Researcher: The target is a nucleotidyltransferase from Cytophagales: MVQNKQEVFQLIQNHQPAIKQLGAERIGLFGSFVREEQKDGSDVDLVVEFTEGKKTYRNFMNLADYLEALLNRKVELVTWESLASFVKRNVQEEIEYVTFID

The starting design is an 86-residue minibinder: SEKEEEFERTMDRLFEKYGGDPPDELLRFARHARRLFKEAMELGLSDEKLREIIARAAKNFKAVRENGDERAMRRFRRFVARLIRQ

Modelled complex:
């Protein structure tokens, strides 16, 4: 089970081929993990940006399941369009994106 | 399993009209419903009860836009809990 921001980033980066195959163009971390305020019960809060046309039921479910198994924690997976304007602004101010290497 | 595939086919049909851009609240509801359905299967609910859960998930999915995903999730969770107690 991941304990901190650095472990989240490392695992996602090291598994980027599978994550990209599930339709993700970019993954950002927000919430307690990005602020380094996480506790033993904390979820991992992630924004996913899907490649055009890839935000489907199957991709979303498979990606969420994959990330929970990879990080061994509950994952809250959202997209930008799901967020109310004031929440989106707060997330934008703290979000840190995982660097994907091509 | 056969009932897992029936659940997934039902969700595929419900999401068909949204193409590659379904609203997140529908995805969050569907994810929660899928989790509860799998728990019901692991608890050994009959095929009849599992089919009722699938039908109720589809009904609440259609209501998500009117009631929000939190209310739809609470209704669905209460329904599944009632079936488990029978």
């Amino acid at each position: 089970m991941v304990q901190n921001k650095q472990e989240v980033f490392q695992l996602i980066q090291n598994h980027q081929p599978a994550i990209k195959q599930l339709g993700a163009e970019r993954i950002g971390l927000f919430g307690s993990f990005v602020r380094e305020e996480q506790k033993d019960g904390s979820d991992v809060d992630l924004v996913v940006e899907f490649t055009e046309g890839k935000k489907t039921y199957r991709n979303f479910m498979n990606l969420a399941d994959y990330l929970e198994a990879l990080l061994n924690r509950k994952v809250e997976l959202v997209t930008w369009e799901s967020l109310a304007s004031f929440v989106k602004r707060n997330v934008q101010e703290e979000i840190e994106y995982v660097t994907f290497i091509d | 399993s056969e009932k897992e595939e029936e659940f997934e086919r039902t969700m595929d049909r419900l999401f068909e009209k949204y193409g590659g851009d379904p609203p997140d609240e529908l995805l969050r509801f569907a994810r929660h419903a899928r989790r509860l359905f799998k728990e019901a299967m692991e608890l050994g609910l009959s095929d009849e009860k599992l089919r009722e859960i699938i039908a109720r998930a589809a009904k609440n999915f259609k209501a998500v836009r009117e009631n929000g995903d939190e209310r739809a999730m609470r209704r669905f969770r209460r329904f599944v809990a009632r079936l488990i107690r029978q």

How does it sit?

Modeller: Its first helix meets target Y57 and R58, and the following loop holds target K55. Its second helix crosses the target's hydrophobic F60, M61 and A64, reaching the acidic D65 and E68. Every structure and effect on binding here is computed, not measured in a laboratory.

Researcher: Are D to L at position 12 and R to P at position 34 expected to increase affinity?

Modeller: No, a large decrease is expected. Binder D12 and R34 form salt bridges with target R58 and D65, which neither replacement can do, and proline probably disrupts the second helix. The variant cannot be placed reliably, so its contacts are unknown.

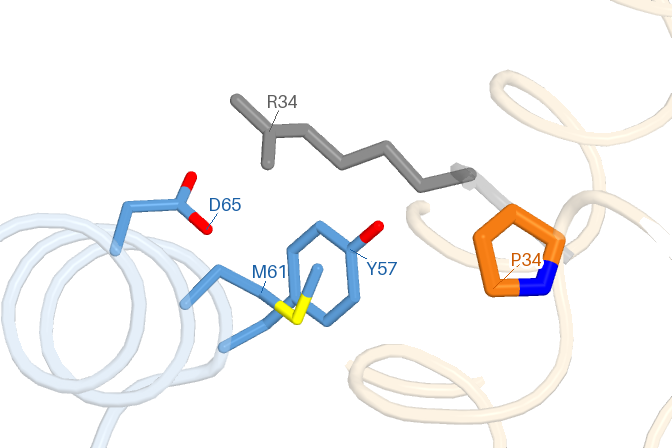
R to P at position 34 near target Y57, M61 and D65, with the old side chain gray, the new one orange and target residues blue. Dashes in these pictures mark polar contacts in a single prediction; the text goes by what most predictions agree on, which may be fewer bonds.

Researcher: How does L to F at position 27, with R to S at position 31, compare with the start?

Modeller: Its predicted affinity falls short. Binder F27 keeps target K55 and F60 and adds T56. Serine keeps target M61 but loses arginine's contacts with A64, E68 and the V75 backbone, plausibly the more costly change.

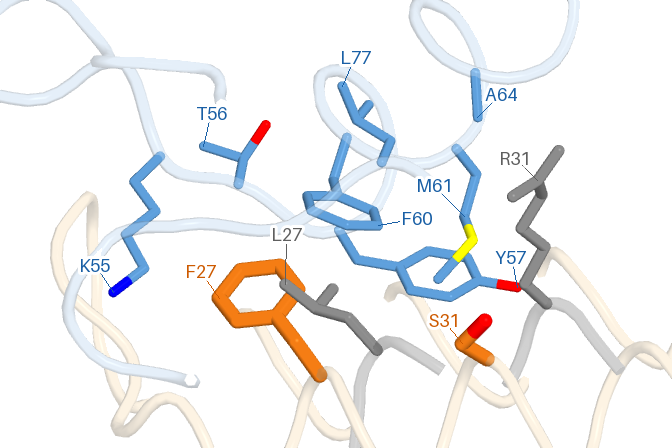
L to F at position 27 and R to S at position 31, with target K55, T56, F60, M61 and A64.

Researcher: Is R to K at both positions 9 and 35 an improvement?

Modeller: No, predicted binding is on par. Either residue at position 9 only grazes target R58. Position 35 goes from brushing target E68 to forming a salt bridge with it, without evident benefit.

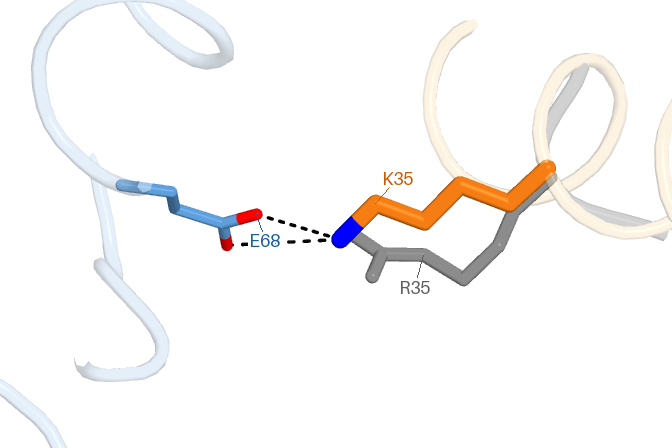
R to K at position 35, with target E68.

Researcher: Should D to E at position 12 raise affinity?

Modeller: No, little change is expected. The longer acid keeps the salt bridge to target R58 and also rests against it, while binder R35 comes near the similarly charged target K74.

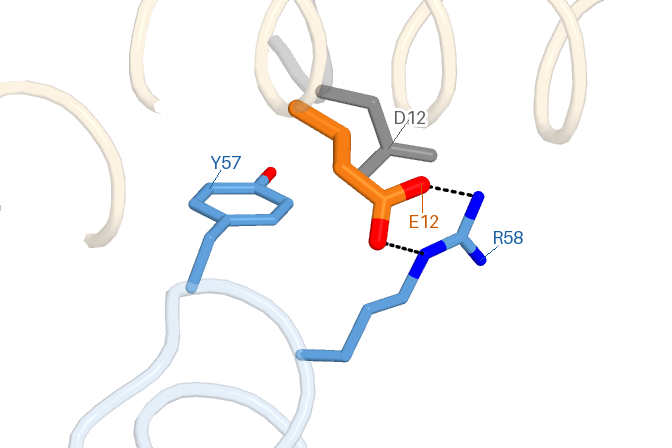
D to E at position 12, with target Y57 and R58.

Researcher: How does D to E at position 12 fare alongside R to K at position 34?

Modeller: It trails the start in modelled affinity. Since E12 alone is neutral, suspicion falls on K34. Yet lysine keeps arginine's contact with target M61 and salt bridge to D65, so the contacts don't explain the loss.

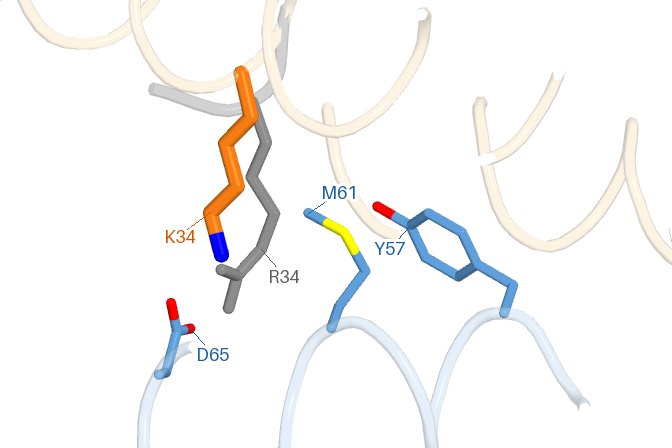
R to K at position 34, with target Y57, M61 and D65.

Researcher: Does M to W at position 11 improve binding?

Modeller: No, it's a predicted step backward. Both side chains lie against target Y57. The rigid indole may fit less well than flexible methionine, though the contacts show no cause.

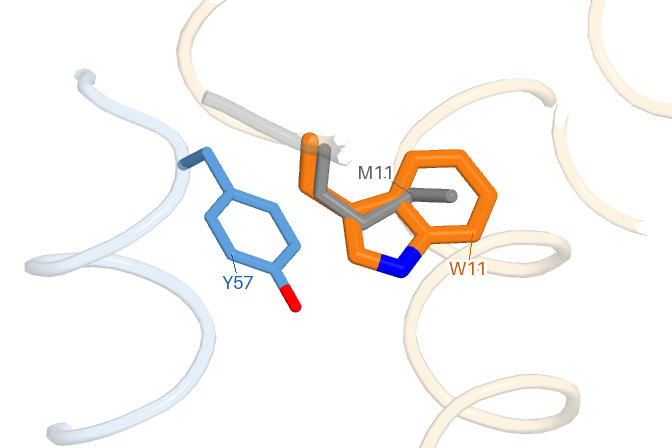
M to W at position 11, with target Y57.

Researcher: Would D to L at position 12 and R to V at position 31 increase affinity?

Modeller: No, a decrease is expected. Leucine touches target Y57 and R58, and valine target F60 and M61, but the salt bridges to R58 and E68 disappear. Binder R35 picks up target E76 and the V75 backbone, apparently without compensating.

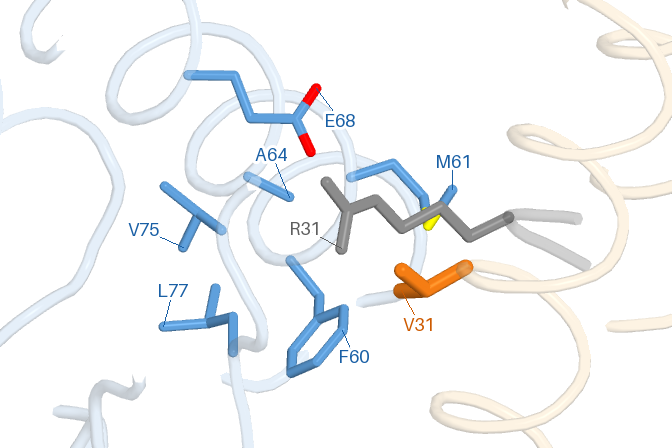
R to V at position 31, with target F60, M61, E68 and V75.

Researcher: How does E to D at position 8 compare?

Modeller: It closely matches the start in predicted affinity. The shorter acid still leans on target Y57 and hydrogen-bonds to it. The start remains the working design.

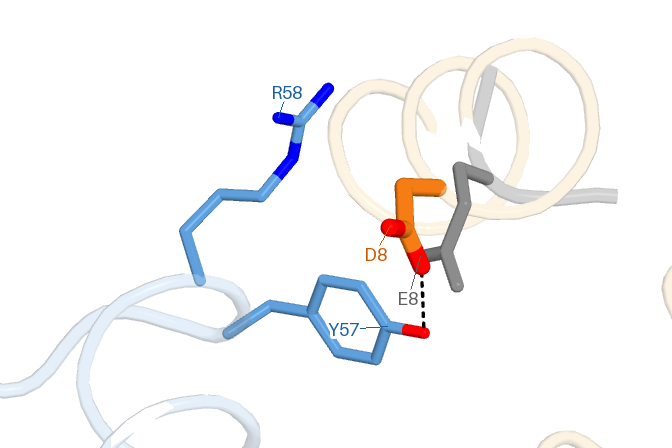
E to D at position 8, with target Y57 and R58.

Researcher: Is R to M at position 28 an improvement?

Modeller: Yes, a large predicted improvement. Arginine hardly reaches target S82, whereas methionine settles against F60, V78 and S82. An uncharged, flexible chain probably suits this largely hydrophobic patch. Binder G20 also gains a backbone hydrogen bond with target K55. M28 joins the working design.

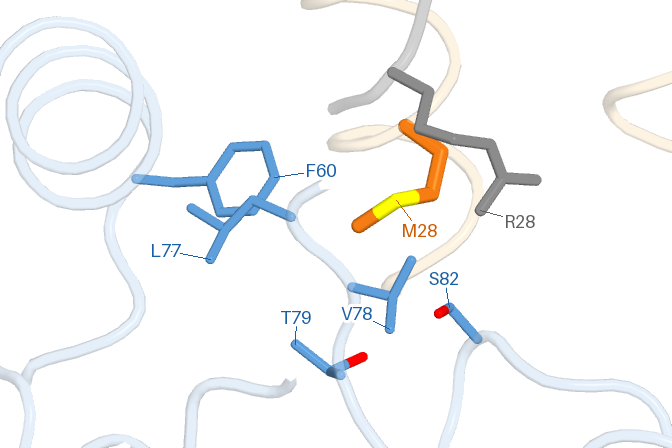
R to M at position 28, with target F60, V78 and S82.

Researcher: On that background, should E to D at position 8 and D to E at position 12 raise affinity?

Modeller: Yes, an increase is expected, and both are kept. Binder D8 retains target Y57 and adds a salt bridge to target R58. Binder E12 keeps its own bridge to that arginine, and binder E5 joins in. Each change alone is neutral on the start, so the gain may depend on their pairing or on M28.

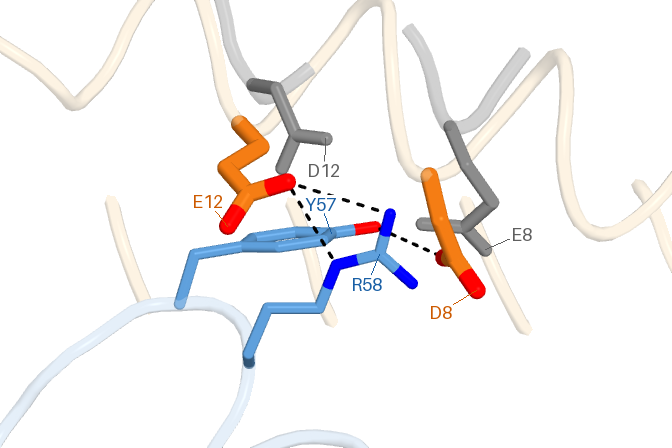
E to D at position 8 and D to E at position 12, with target Y57 and R58.

Researcher: How does M to V at position 11, with D to W at position 21, compare with the working design?

Modeller: Its computed affinity falls far short. Valine still touches target Y57. Tryptophan spreads over target K55, T56, F60 and T79 but gives up the salt bridge to K55. Binder G20's backbone bond and D8's salt bridge also go, suggesting that added bulk cannot replace these polar contacts.

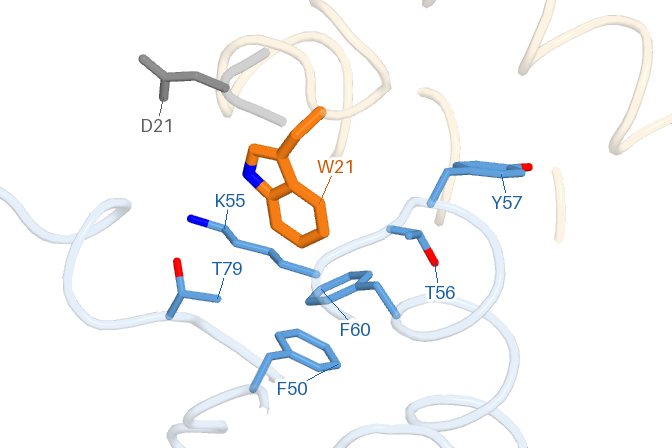
D to W at position 21, with target K55, T56, F60 and T79 and the old binder overlaid on the new pose.

Researcher: Are E to T at position 12 and A to D at position 30 an improvement?

Modeller: No, they're a large predicted step backward, with no dependable placement on the target. Threonine cannot keep the salt bridge to target R58, and aspartate puts a charge where alanine sits against target Y57. Either could be responsible.

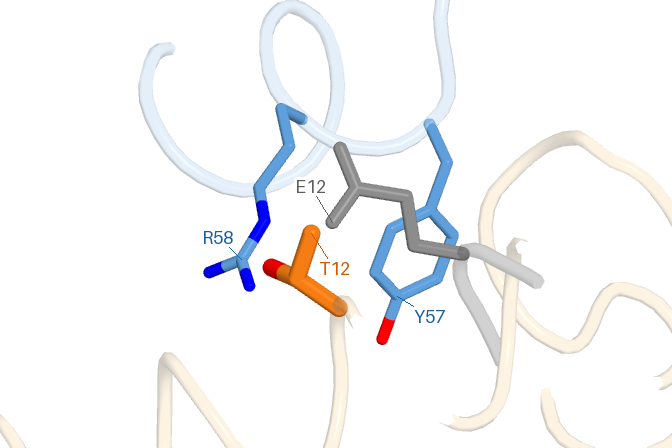
E to T at position 12, with target Y57 and R58 and the variant overlaid on the earlier design's pose.

Researcher: Are R to F at position 31 and A to E at position 72 expected to increase affinity?

Modeller: Yes, an increase is predicted, and both carry forward. Phenylalanine loses arginine's bonds to target E68 and the V75 backbone, but keeps F60, M61 and A64 and adds E76. The ring plausibly suits that mostly nonpolar surface. Binder position 72 makes no lasting contact either way, though its contribution cannot be separated out.

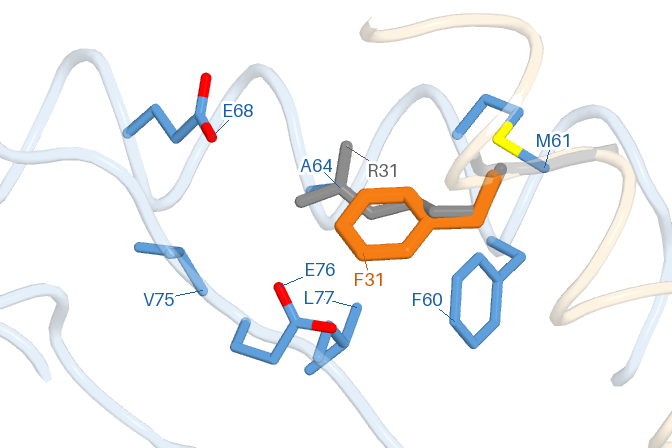
R to F at position 31, with target F60, M61, A64, E68 and E76.

Researcher: How does E to N at position 39 compare?

Modeller: It closely matches the working design in predicted affinity and isn't kept. The salt bridge to target K74 vanishes without replacement, so it seems dispensable.

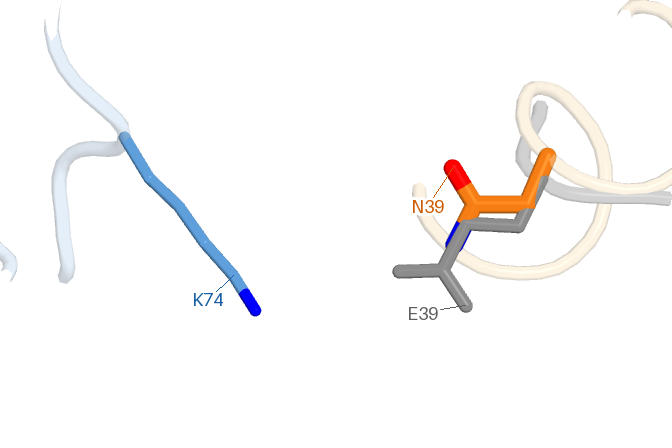
E to N at position 39, with target K74.

Researcher: Do G to Y at position 20 and R to L at position 34 improve binding?

Modeller: No, a large setback is predicted. Tyrosine touches target G53 but loses glycine's backbone bond to K55, while leucine loses target M61 and D65. The binder shifts and its first helix sheds contacts. Either original residue may help fix the pose.

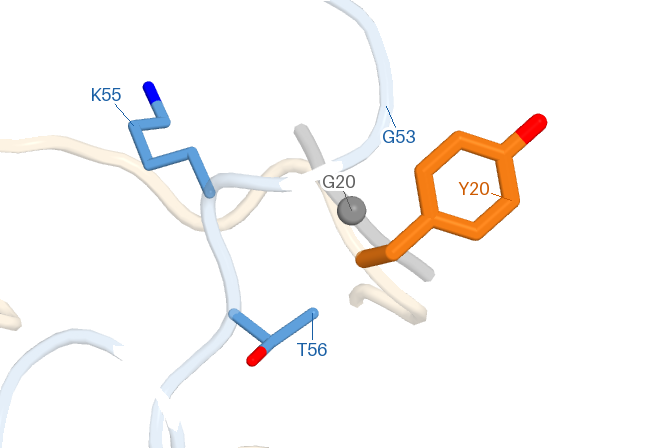
G to Y at position 20, with target G53, K55 and T56.

Researcher: Should E to R at position 12 and F to R at position 31 raise affinity?

Modeller: No, a decrease is expected. Binder R31 regains target E68 and the V75 backbone, but binder R12 faces target R58 with a like charge, and the salt bridges from positions 5, 8 and 12 disappear. Repulsion and loss of the ring may both contribute.

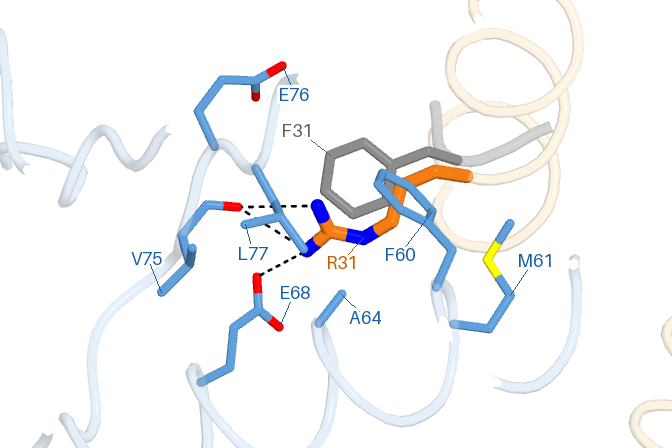
F to R at position 31, with target F60, M61, A64, E68 and V75.

Researcher: Which design is best overall?

Modeller: The one carrying D8, E12, M28, F31 and E72, which has a confidently modelled interface and is predicted to bind far better than the start: SEKEEEFDRTMERLFEKYGGDPPDELLMFAFHARRLFKEAMELGLSDEKLREIIARAAKNFKAVRENGDEREMRRFRRFVARLIRQ

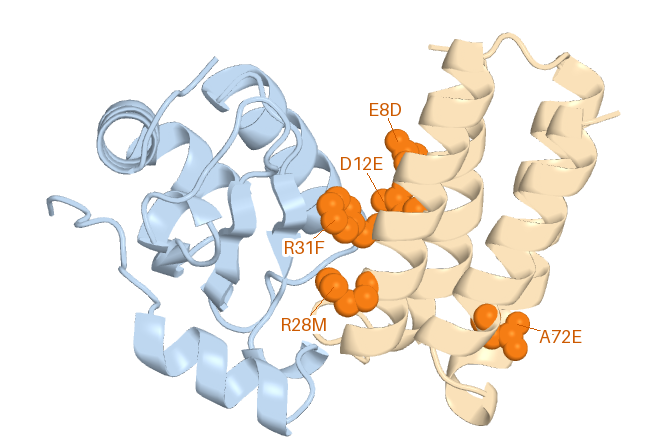
The final complex, with the target pale blue, the binder pale orange and side chains that differ from the start as orange spheres.

Researcher: What does this target want from a binder?

Modeller: The predictions favor a hydrophobic center flanked by matched charges. Methionine at binder position 28, against target V78 and S82, has the clearest support, and phenylalanine at 31 appears to suit target F60, M61 and A64. Around them, the favored design has acids at 5, 8 and 12 for target R58, glycine at 20 and aspartate at 21 for target K55, and arginine at 34 for target M61 and D65. Binder M11, F15 and A30 surround target Y57.

The predictions argue against tryptophan at 11. From paired changes, so less certainly, they also discourage losing the acid at 12, bulky aromatics at 20 or 21, an acid at 30, small side chains at 31 and replacing arginine at 34.